The starting design is a nanobody of 121 residues, directed at an Mrr-like N-terminal domain-containing restriction system protein from Actinomycetes.

Target sequence: MVGKEVLKQWLVEALSELGGSAHHVRIAERIWAVHEGELRAAGDLFYTWQYDLRWAAQLLRNEGYLQKIDGRSKGIWNLTEAGRMSSSVSATEAIHIEGHVE

Starting nanobody sequence: QVQLQESGGGLVQPGGSLRLSCAASGRISGNYPMSWFRQAPGKEREFVAVAPWGGDRAFYADSVQGRFTVSRDDAKNTVYLQMNSLKPEDTAVYYCAITDPDDWDLEPKYWGQGTQVTVSA

The predicted pose of the binder on its target:
């Protein structure tokens, strides 16, 4: 059963698939399309995951994988160059993201 | 209008503990996320922890996970940060912040003035 710690990885994964820049609703839609089964089995996370996703985004901004909010593109989340490179690397190289999910 | 006042900072040796408090005054709903940020000399302000709903569902920066615990007392509109196993890298000004719960970008709306934490032998 997955917990909220996977959301950083899923956010980067989904955003990369969307071209590195997308509105958070599109990101959530992509996450659902890929991870629905895991979410349905996740207990409370099934109900809270979209809310929790916002805090996962904050952790990614802290770590330099997501661009900081500048107020001009409300709701649009953007990977940094580091975030794009971390997502194009295999699951083995995703250790940087998994190490931040603790 | 909301005002935030942090307290509890100070000088502590490595491995020590401190507890920070942040009290909110003014008109706020009890459901506002209350969070901690910090800024070390020469660095950008970074997210530390958030207590979105009475301490449940807390989020922590990886650098503090397992060492820091955030909690809140909704009756007092106060958030706490228990900092254990402190390291010199934790030296920073710690800021309390409140975010509008409807802001999906989570840009902090109100900031406190900060409290200094120094971890040094």
């Amino acid at each position: 059963m997955v917990g909220k710690e996977v959301l950083k990885q899923w956010l980067v994964e989904a955003l990369s698939e969307l071209g590195g820049s997308a509105h958070h609703v599109r990101i959530a839609e992509r996450i659902w399309a890929v991870h629905e089964g895991e979410l349905r089995a996740a207990g409370d996370l099934f109900y809270t995951w979209q809310y929790d996703l916002r805090w996962a985004a904050q952790l990614l901004r802290n770590e330099g994988y997501l661009q900081k909010i500048d107020g001009r593109s409300k709701g649009i989340w953007n990977l940094t160059e580091a975030g794009r490179m971390s997502s194009s690397v295999s699951a083995t190289e995703a250790i940087h993201i998994e190490g931040h999910v603790e | 209008q909301v005002q935030l006042q942090e307290s509890g900072g100070g000088l502590v040796q490595p491995g020590g503990s401190l507890r920070l408090s942040c009290a909110a005054s003014g008109r706020i709903s009890g459901n506002y996320p209350m969070s901690w940020f910090r800024q070390a000399p020469g660095k950008e302000r970074e997210f530390v922890a958030v207590a979105p709903w009475g301490g449940d569902r807390a989020f922590y920066a990886d650098s503090v996970q397992g060492r820091f615990t955030v909690s809140r007392d909704d009756a007092k509109n106060t958030v706490y940060l228990q900092m254990n196993s402190l390291k010199p890298e934790d030296t920073a000004v710690y800021y309390c912040a409140i975010t509008d719960p409807d802001d999906w970008d989570l840009e902090p709306k109100y900031w406190g003035q900060g409290t200094q934490v120094t971890v040094s032998a």

Numbering runs sequentially along each chain and follows no antibody scheme. All structures and outcomes here are model predictions, and experiments might show something different.

The binder gathers around Trp55, on a target helix, covering it with Pro33 of CDR1, framework Phe47, Val50 and Phe59 of CDR2, and Leu106 of CDR3. Nearby, its Arg57 and Asp62 form salt bridges with the target's Asp52 and Lys8, respectively. CDR3 reaches further, setting Trp104 against the target's His24 and Asp105 against the target's Ile69, Gly75 and Trp77.

Each trial makes substitutions in the template, meaning the best binder so far, and is compared with it.

## Trial 1

Carrying proline 52 to leucine in CDR2, the binder is predicted to form a stronger interaction than the starting design. Proline touches the target's Tyr51, while leucine also reaches Trp55. The longer hydrophobic side chain probably fills the space beside these rings better, outweighing the loss of a hydrogen bond from binder Arg57 to target Thr48. This becomes the template.

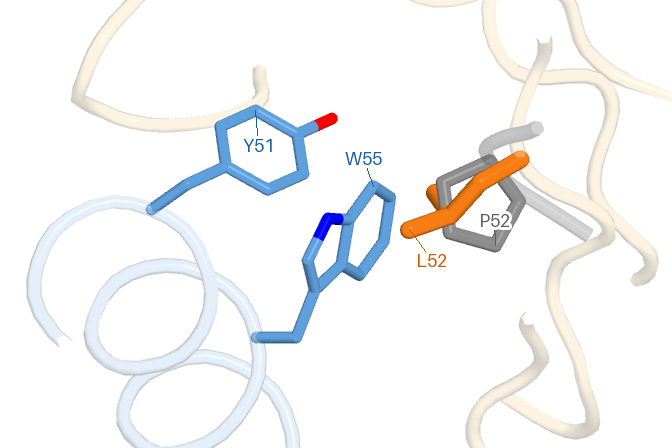
Proline 52 to leucine beside Tyr51 and Trp55, with the old side chain gray, the new one orange and target residues blue. Dashes in these pictures mark polar contacts in a single prediction; the text goes by what most predictions agree on, which may be fewer bonds.

## Trial 2

With proline 33 to isoleucine in CDR1 and proline 101 to isoleucine in CDR3, the modelled binder holds the target more firmly. Position 33 still rests on the target's Trp55, and the backbone at 101 still hydrogen-bonds to its Arg54. Binder Ala58 loses its backbone bond to target Lys4. These contacts do not explain the gain, and neither substitution can be credited alone. Both enter the template.

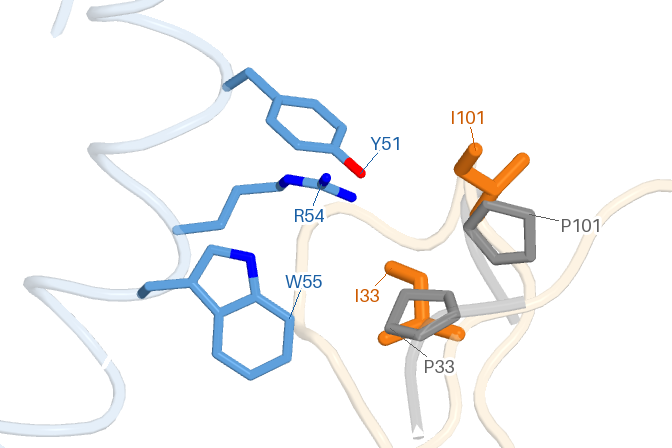
Prolines 33 and 101 to isoleucine, with the target's Tyr51, Arg54 and Trp55.

## Trial 3

With aspartate 105 to asparagine and glutamate 107 to threonine in CDR3, the binder is predicted to rank far below the template. Asparagine keeps the hydrogen bond to the target's Trp77 but loses the one to its Gly75 backbone, and threonine only grazes target Ile69. Binder Trp53 and Ile101 gain contact with target Tyr51, apparently too little to make up for the looser CDR3 grip.

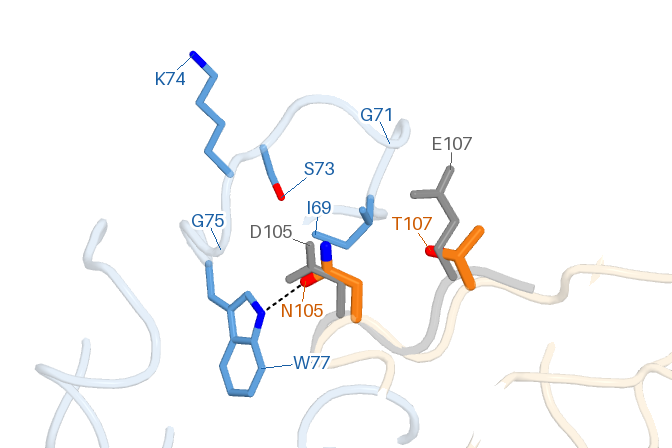
Aspartate 105 to asparagine and glutamate 107 to threonine, near the target's Ile69, Gly75 and Trp77.

## Trial 4

Carrying isoleucine 101 to valine and glutamate 107 to leucine, the binder forms a computed interaction that roughly matches the template's. Valine preserves the backbone bond to the target's Arg54, and leucine lies against target Ile69 as glutamate does. Position 107 therefore seems not to need a charge. Neither substitution is kept.

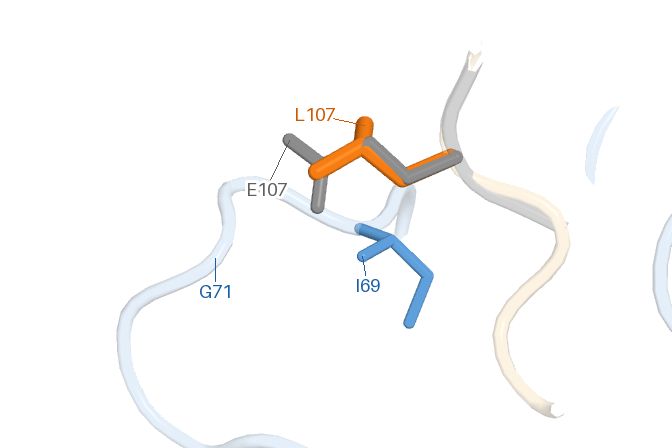
Glutamate 107 to leucine, near the target's Ile69 and Gly71.

## Trial 5

With leucine 106 to aspartate in CDR3, the binder is expected to hold the target far less firmly. Leucine lies against the target's Arg54 and Trp55, with a backbone bond to Gln58. Aspartate gives these up for a salt bridge to target Arg61 and contact with Ile69. Neighboring binder Asp105 also loses its hold on target Ile69 and Trp77. The new charge pair evidently cannot replace the hydrophobic packing.

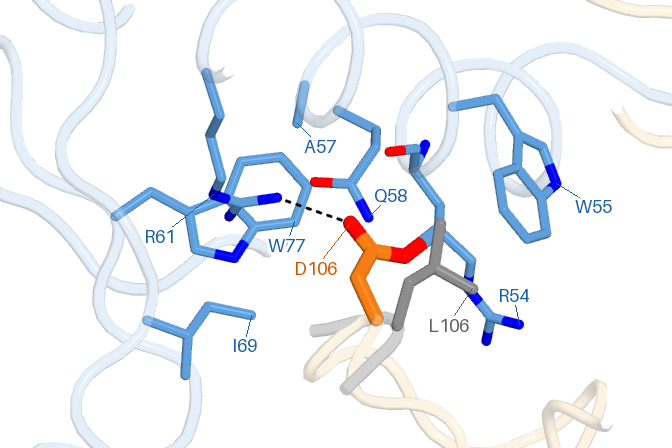
Leucine 106 to aspartate, among the target's Arg54, Trp55, Gln58 and Arg61.

## Trial 6

With aspartate 103 to tryptophan and aspartate 105 to glutamate, the binder is predicted to fall far below the template. In the template, the Asp103 backbone bonds to the target's Arg54, and Asp105 bonds to its Gly75 and Trp77. The variant has no reliable pose, so whether the added bulk or the longer acid is responsible remains open.

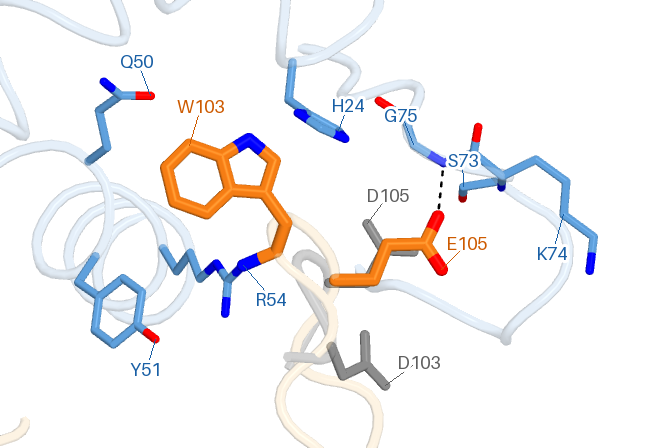
Aspartate 103 to tryptophan and aspartate 105 to glutamate, near the target's Arg54, Lys74 and Gly75.

## Trial 7

Carrying phenylalanine 59 to alanine and aspartate 105 to glutamate, the binder makes a far weaker predicted interaction. Alanine removes the ring that lies against the target's Lys4, Asp52 and Trp55, while glutamate may overshoot aspartate's partners. Either could matter, and the binder cannot be placed with confidence.

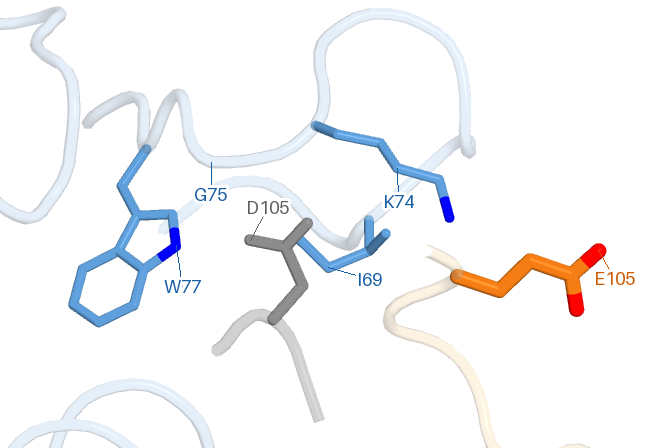
Aspartate 105 to glutamate, laid onto the earlier design's pose near the target's Ile69, Gly75 and Trp77.

## Trial 8

With serine 29 to aspartate in CDR1, the modelled binder holds the target about as firmly. Neither residue makes lasting contact with the target, so the added charge probably has nothing to act on. The template stays.

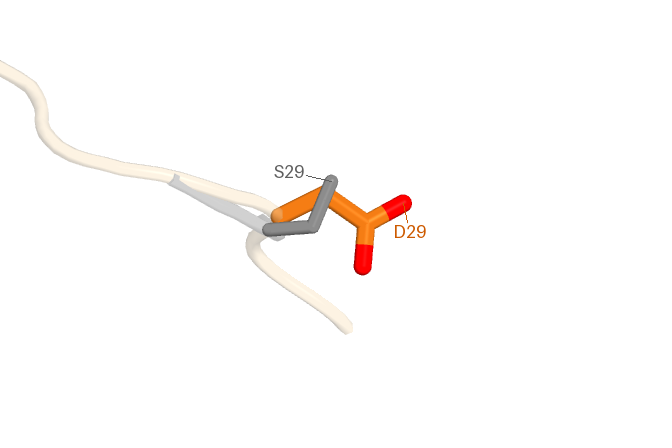
Serine 29 to aspartate, with no target residue close enough to draw.

## Trial 9

With phenylalanine 59 to glutamate and tryptophan 104 to aspartate, the binder's predicted rank is far below the template's. Acids replace the ring beside the target's Trp55 and the ring against its His24, Gln50 and Arg54. Glutamate 59 might also be repelled by target Asp52, but no dependable pose emerges to separate these effects.

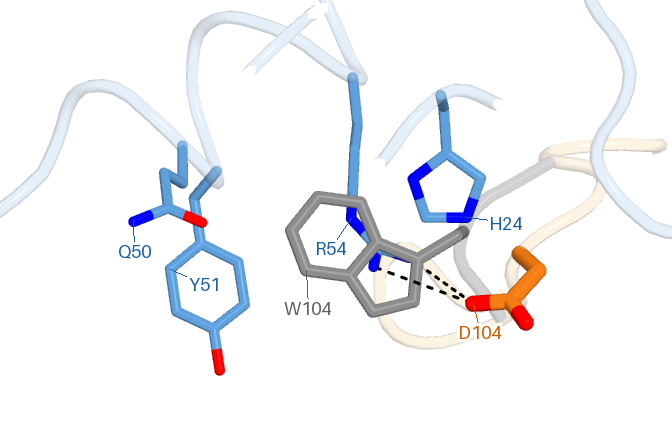
Tryptophan 104 to aspartate, near the target's His24, Gln50 and Arg54.

## Trial 10

Carrying phenylalanine 59 to methionine and aspartate 102 to glutamate, the binder forms a weaker computed interaction. Methionine still meets the target's Lys4 and Trp55 but misses Asp52. Position 102 loses its faint touch on target Arg54, and binder Leu106 its backbone bond to target Gln58. A flexible hydrophobic chain may be only a partial stand-in for the ring, though the substitutions are not separated.

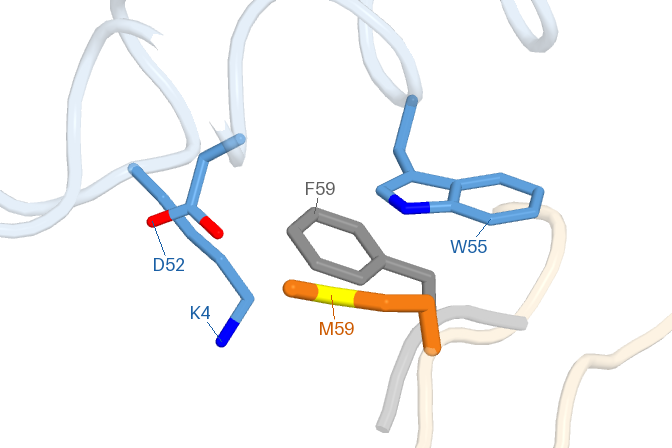
Phenylalanine 59 to methionine, beside the target's Lys4, Asp52 and Trp55.

## Trial 11

With aspartate 105 to tyrosine and leucine 106 to proline, the predicted hold on the target is much weaker. The variant's pose is uncertain. Tyrosine removes the small acid that bonds to the target's Gly75 and Trp77, while proline constrains the backbone and probably cannot cover target Trp55 as leucine does.

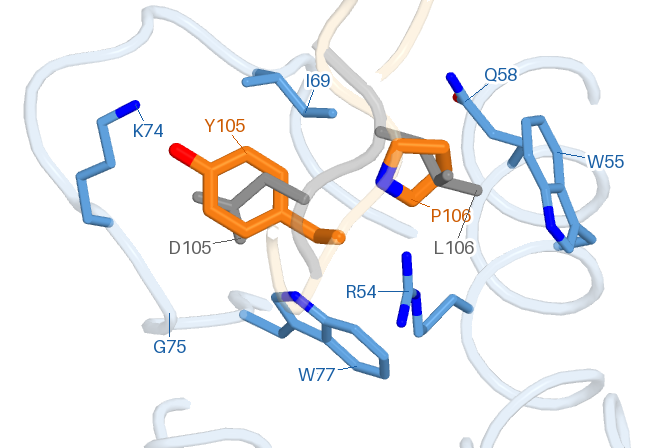
Aspartate 105 to tyrosine and leucine 106 to proline, near the target's Trp55, Gln58 and Trp77.

## Trial 12

With phenylalanine 59 to tryptophan and aspartate 103 to glutamate, the binder is expected to rank far below the template. Both substitutions keep the chemistry but add size, at positions that meet the target's Trp55 and Arg54, respectively. Crowding is plausible, although there is no trustworthy pose to show it.

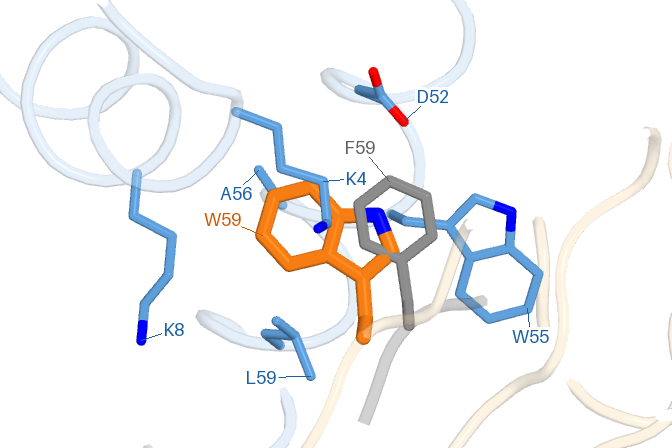
Phenylalanine 59 to tryptophan, near the target's Lys4, Asp52 and Trp55.

## Trial 13

Carrying isoleucine 101 to aspartate and aspartate 105 to tryptophan, the binder has a much weaker modelled interaction. Asp101 keeps the backbone bond to the target's Arg54 and adds a salt bridge. Trp105 spreads over target Ile69, Gly75, Ile76 and Trp77 but makes none of aspartate's hydrogen bonds. Those bonds may matter more than broad contact, though position 101 could share the cost.

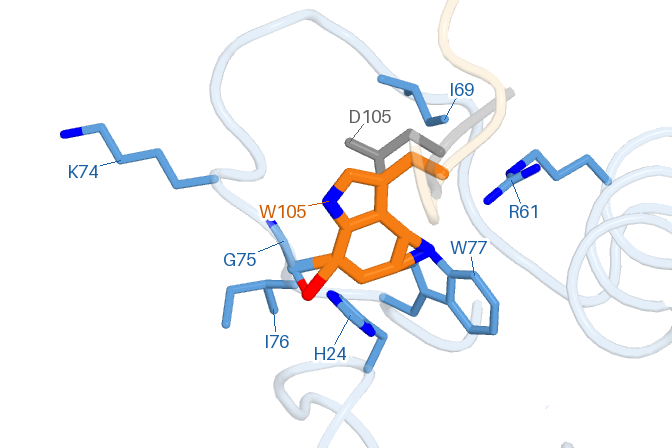
Aspartate 105 to tryptophan, against the target's Ile69, Gly75, Ile76 and Trp77.

## Trial 14

With phenylalanine 59 to serine and aspartate 102 to lysine, the binder is predicted to hold the target far less firmly. Serine is too small to replace the ring against the target's Trp55, and lysine puts a positive charge near its Arg54. Both explanations are tentative, as the model finds no convincing placement.

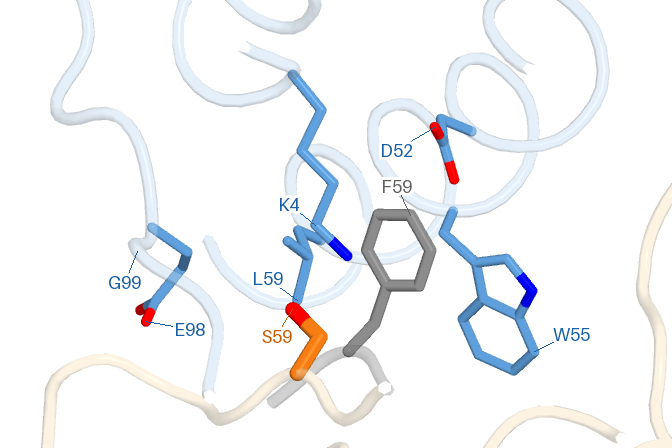
Phenylalanine 59 to serine, near the target's Lys4, Asp52 and Trp55.

## Trial 15

With tryptophan 53 to serine in CDR2 and tryptophan 104 to glutamate in CDR3, the binder is predicted to rank above the template. Position 53 makes no persistent contact either way. Glu104 leaves the target's Gln50 and Arg54, hydrogen-bonds to its His24 and touches Gly75. The binder's Ile101 backbone switches from target Arg54 to Tyr51, and its Asp102 backbone takes up Arg54. CDR3 may seat better this way, but neither substitution is tested alone. Both enter the template.

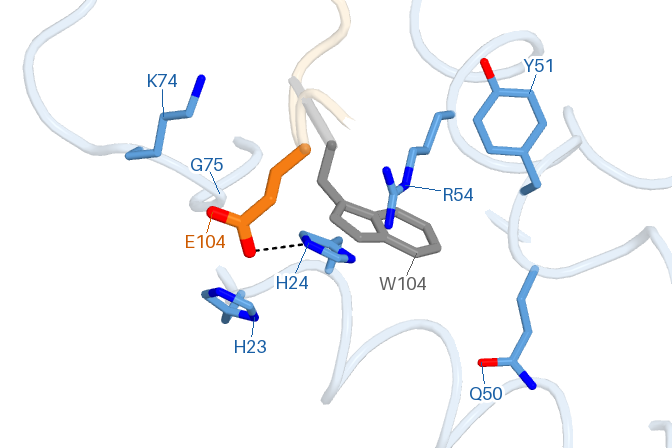
Tryptophan 104 to glutamate, near the target's His24, Arg54 and Gly75.

## Trial 16

Carrying alanine 58 to threonine in CDR2, the binder forms a predicted interaction about equal to the template's. The backbone bond to the target's Lys4, present again in this template, survives. A backbone contact presumably asks little of the side chain. Alanine stays.

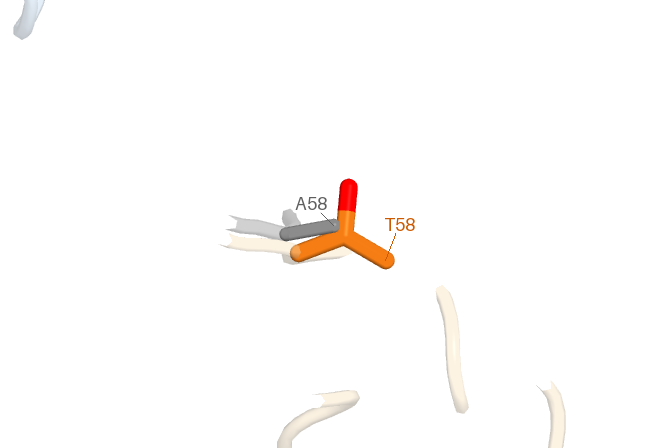
Alanine 58 to threonine, with no target residue near enough to draw.

## Trial 17

With asparagine 31 to proline in CDR1 and alanine 58 to threonine, the computed hold is about as firm. Position 31 has no regular target partner, and Thr58 keeps the bond to target Lys4. A new backbone bond from binder Arg45 to target Lys68 brings no evident gain, and the template stays.

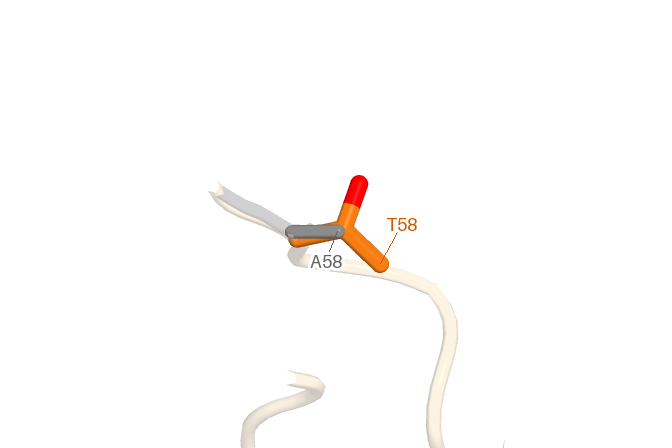
Alanine 58 to threonine, shown without target residues because none is close enough.

## Trial 18

With serine 29 to aspartate and alanine 58 to threonine, the binder likely ranks alongside the template in predicted binding. Position 29 remains free of steady contact, and Thr58 now only brushes the target's Lys4, suggesting that this backbone bond is dispensable. Neither substitution is kept.

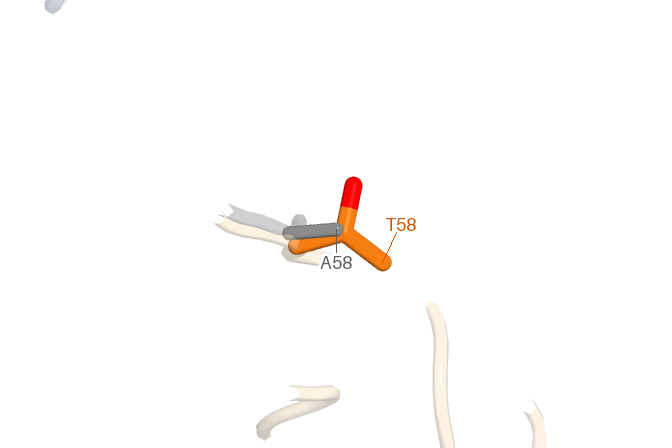
Alanine 58 to threonine, with no target residue in drawing range.

## Trial 19

Carrying serine 29 to aspartate and asparagine 31 to proline, the binder is expected to interact about as strongly as the template. Neither CDR1 position engages the target consistently. Binder Leu52 loses contact with target Tyr51 at no apparent cost. The template stays.

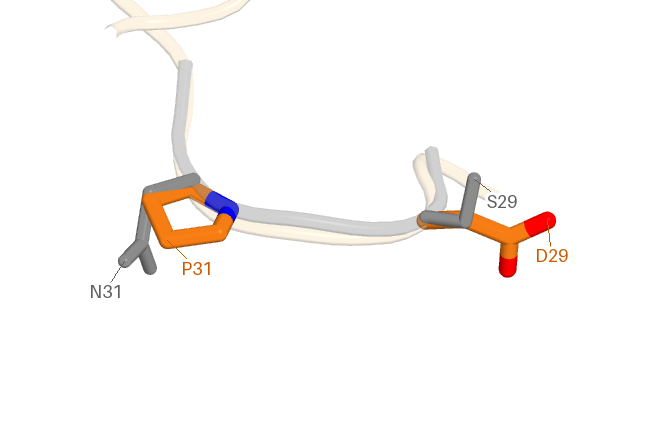
Serine 29 to aspartate and asparagine 31 to proline, with no target residue close enough to draw.

## The resulting design

The best design is the template from trial 15, which carries Ile33, Leu52, Ser53, Ile101 and Glu104. It is predicted to bind far better than the starting design, with a confidently modelled interface.

Final sequence: QVQLQESGGGLVQPGGSLRLSCAASGRISGNYIMSWFRQAPGKEREFVAVALSGGDRAFYADSVQGRFTVSRDDAKNTVYLQMNSLKPEDTAVYYCAITDIDDEDLEPKYWGQGTQVTVSA

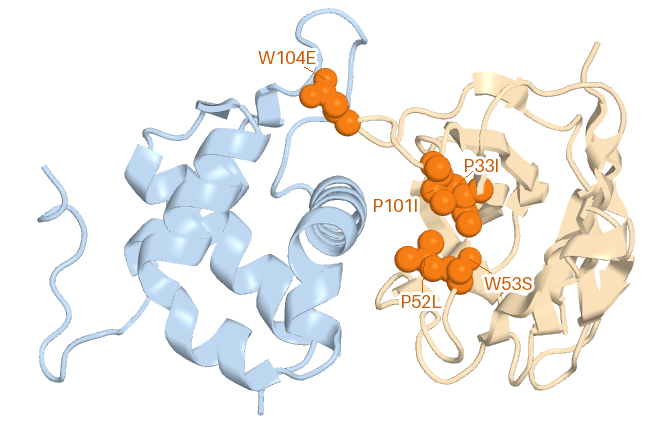
The whole final complex, with the target pale blue, the binder pale orange and side chains that differ from the start as orange spheres.

## What the target wants

The predictions favor hydrophobic cover for the target's Trp55, supplied by binder Ile33, Phe47, Val50, Leu52, Phe59 and Leu106. The clearest evidence comes from single substitutions: leucine improves on proline at 52, and aspartate is far worse than leucine at 106.

Around this core, they favor well-placed polar groups. Binder Asp105 bonds to the target's Gly75 and Trp77, Glu104 to its His24, and the backbone from 101 to 103 to its Tyr51 and Arg54. Binder Arg57, Asp62 and Asp103 pair with target Asp52, Lys8 and Lys74, respectively.

Phe59 and Asp105 are best left alone. Every variant replacing either is predicted to bind worse, even with similar chemistry, although each also carries another substitution. The predictions likewise argue against trading core packing or existing hydrogen bonds for a new salt bridge or more bulk. The substitutions tried at binder positions 29, 31 and 58 make little predicted difference.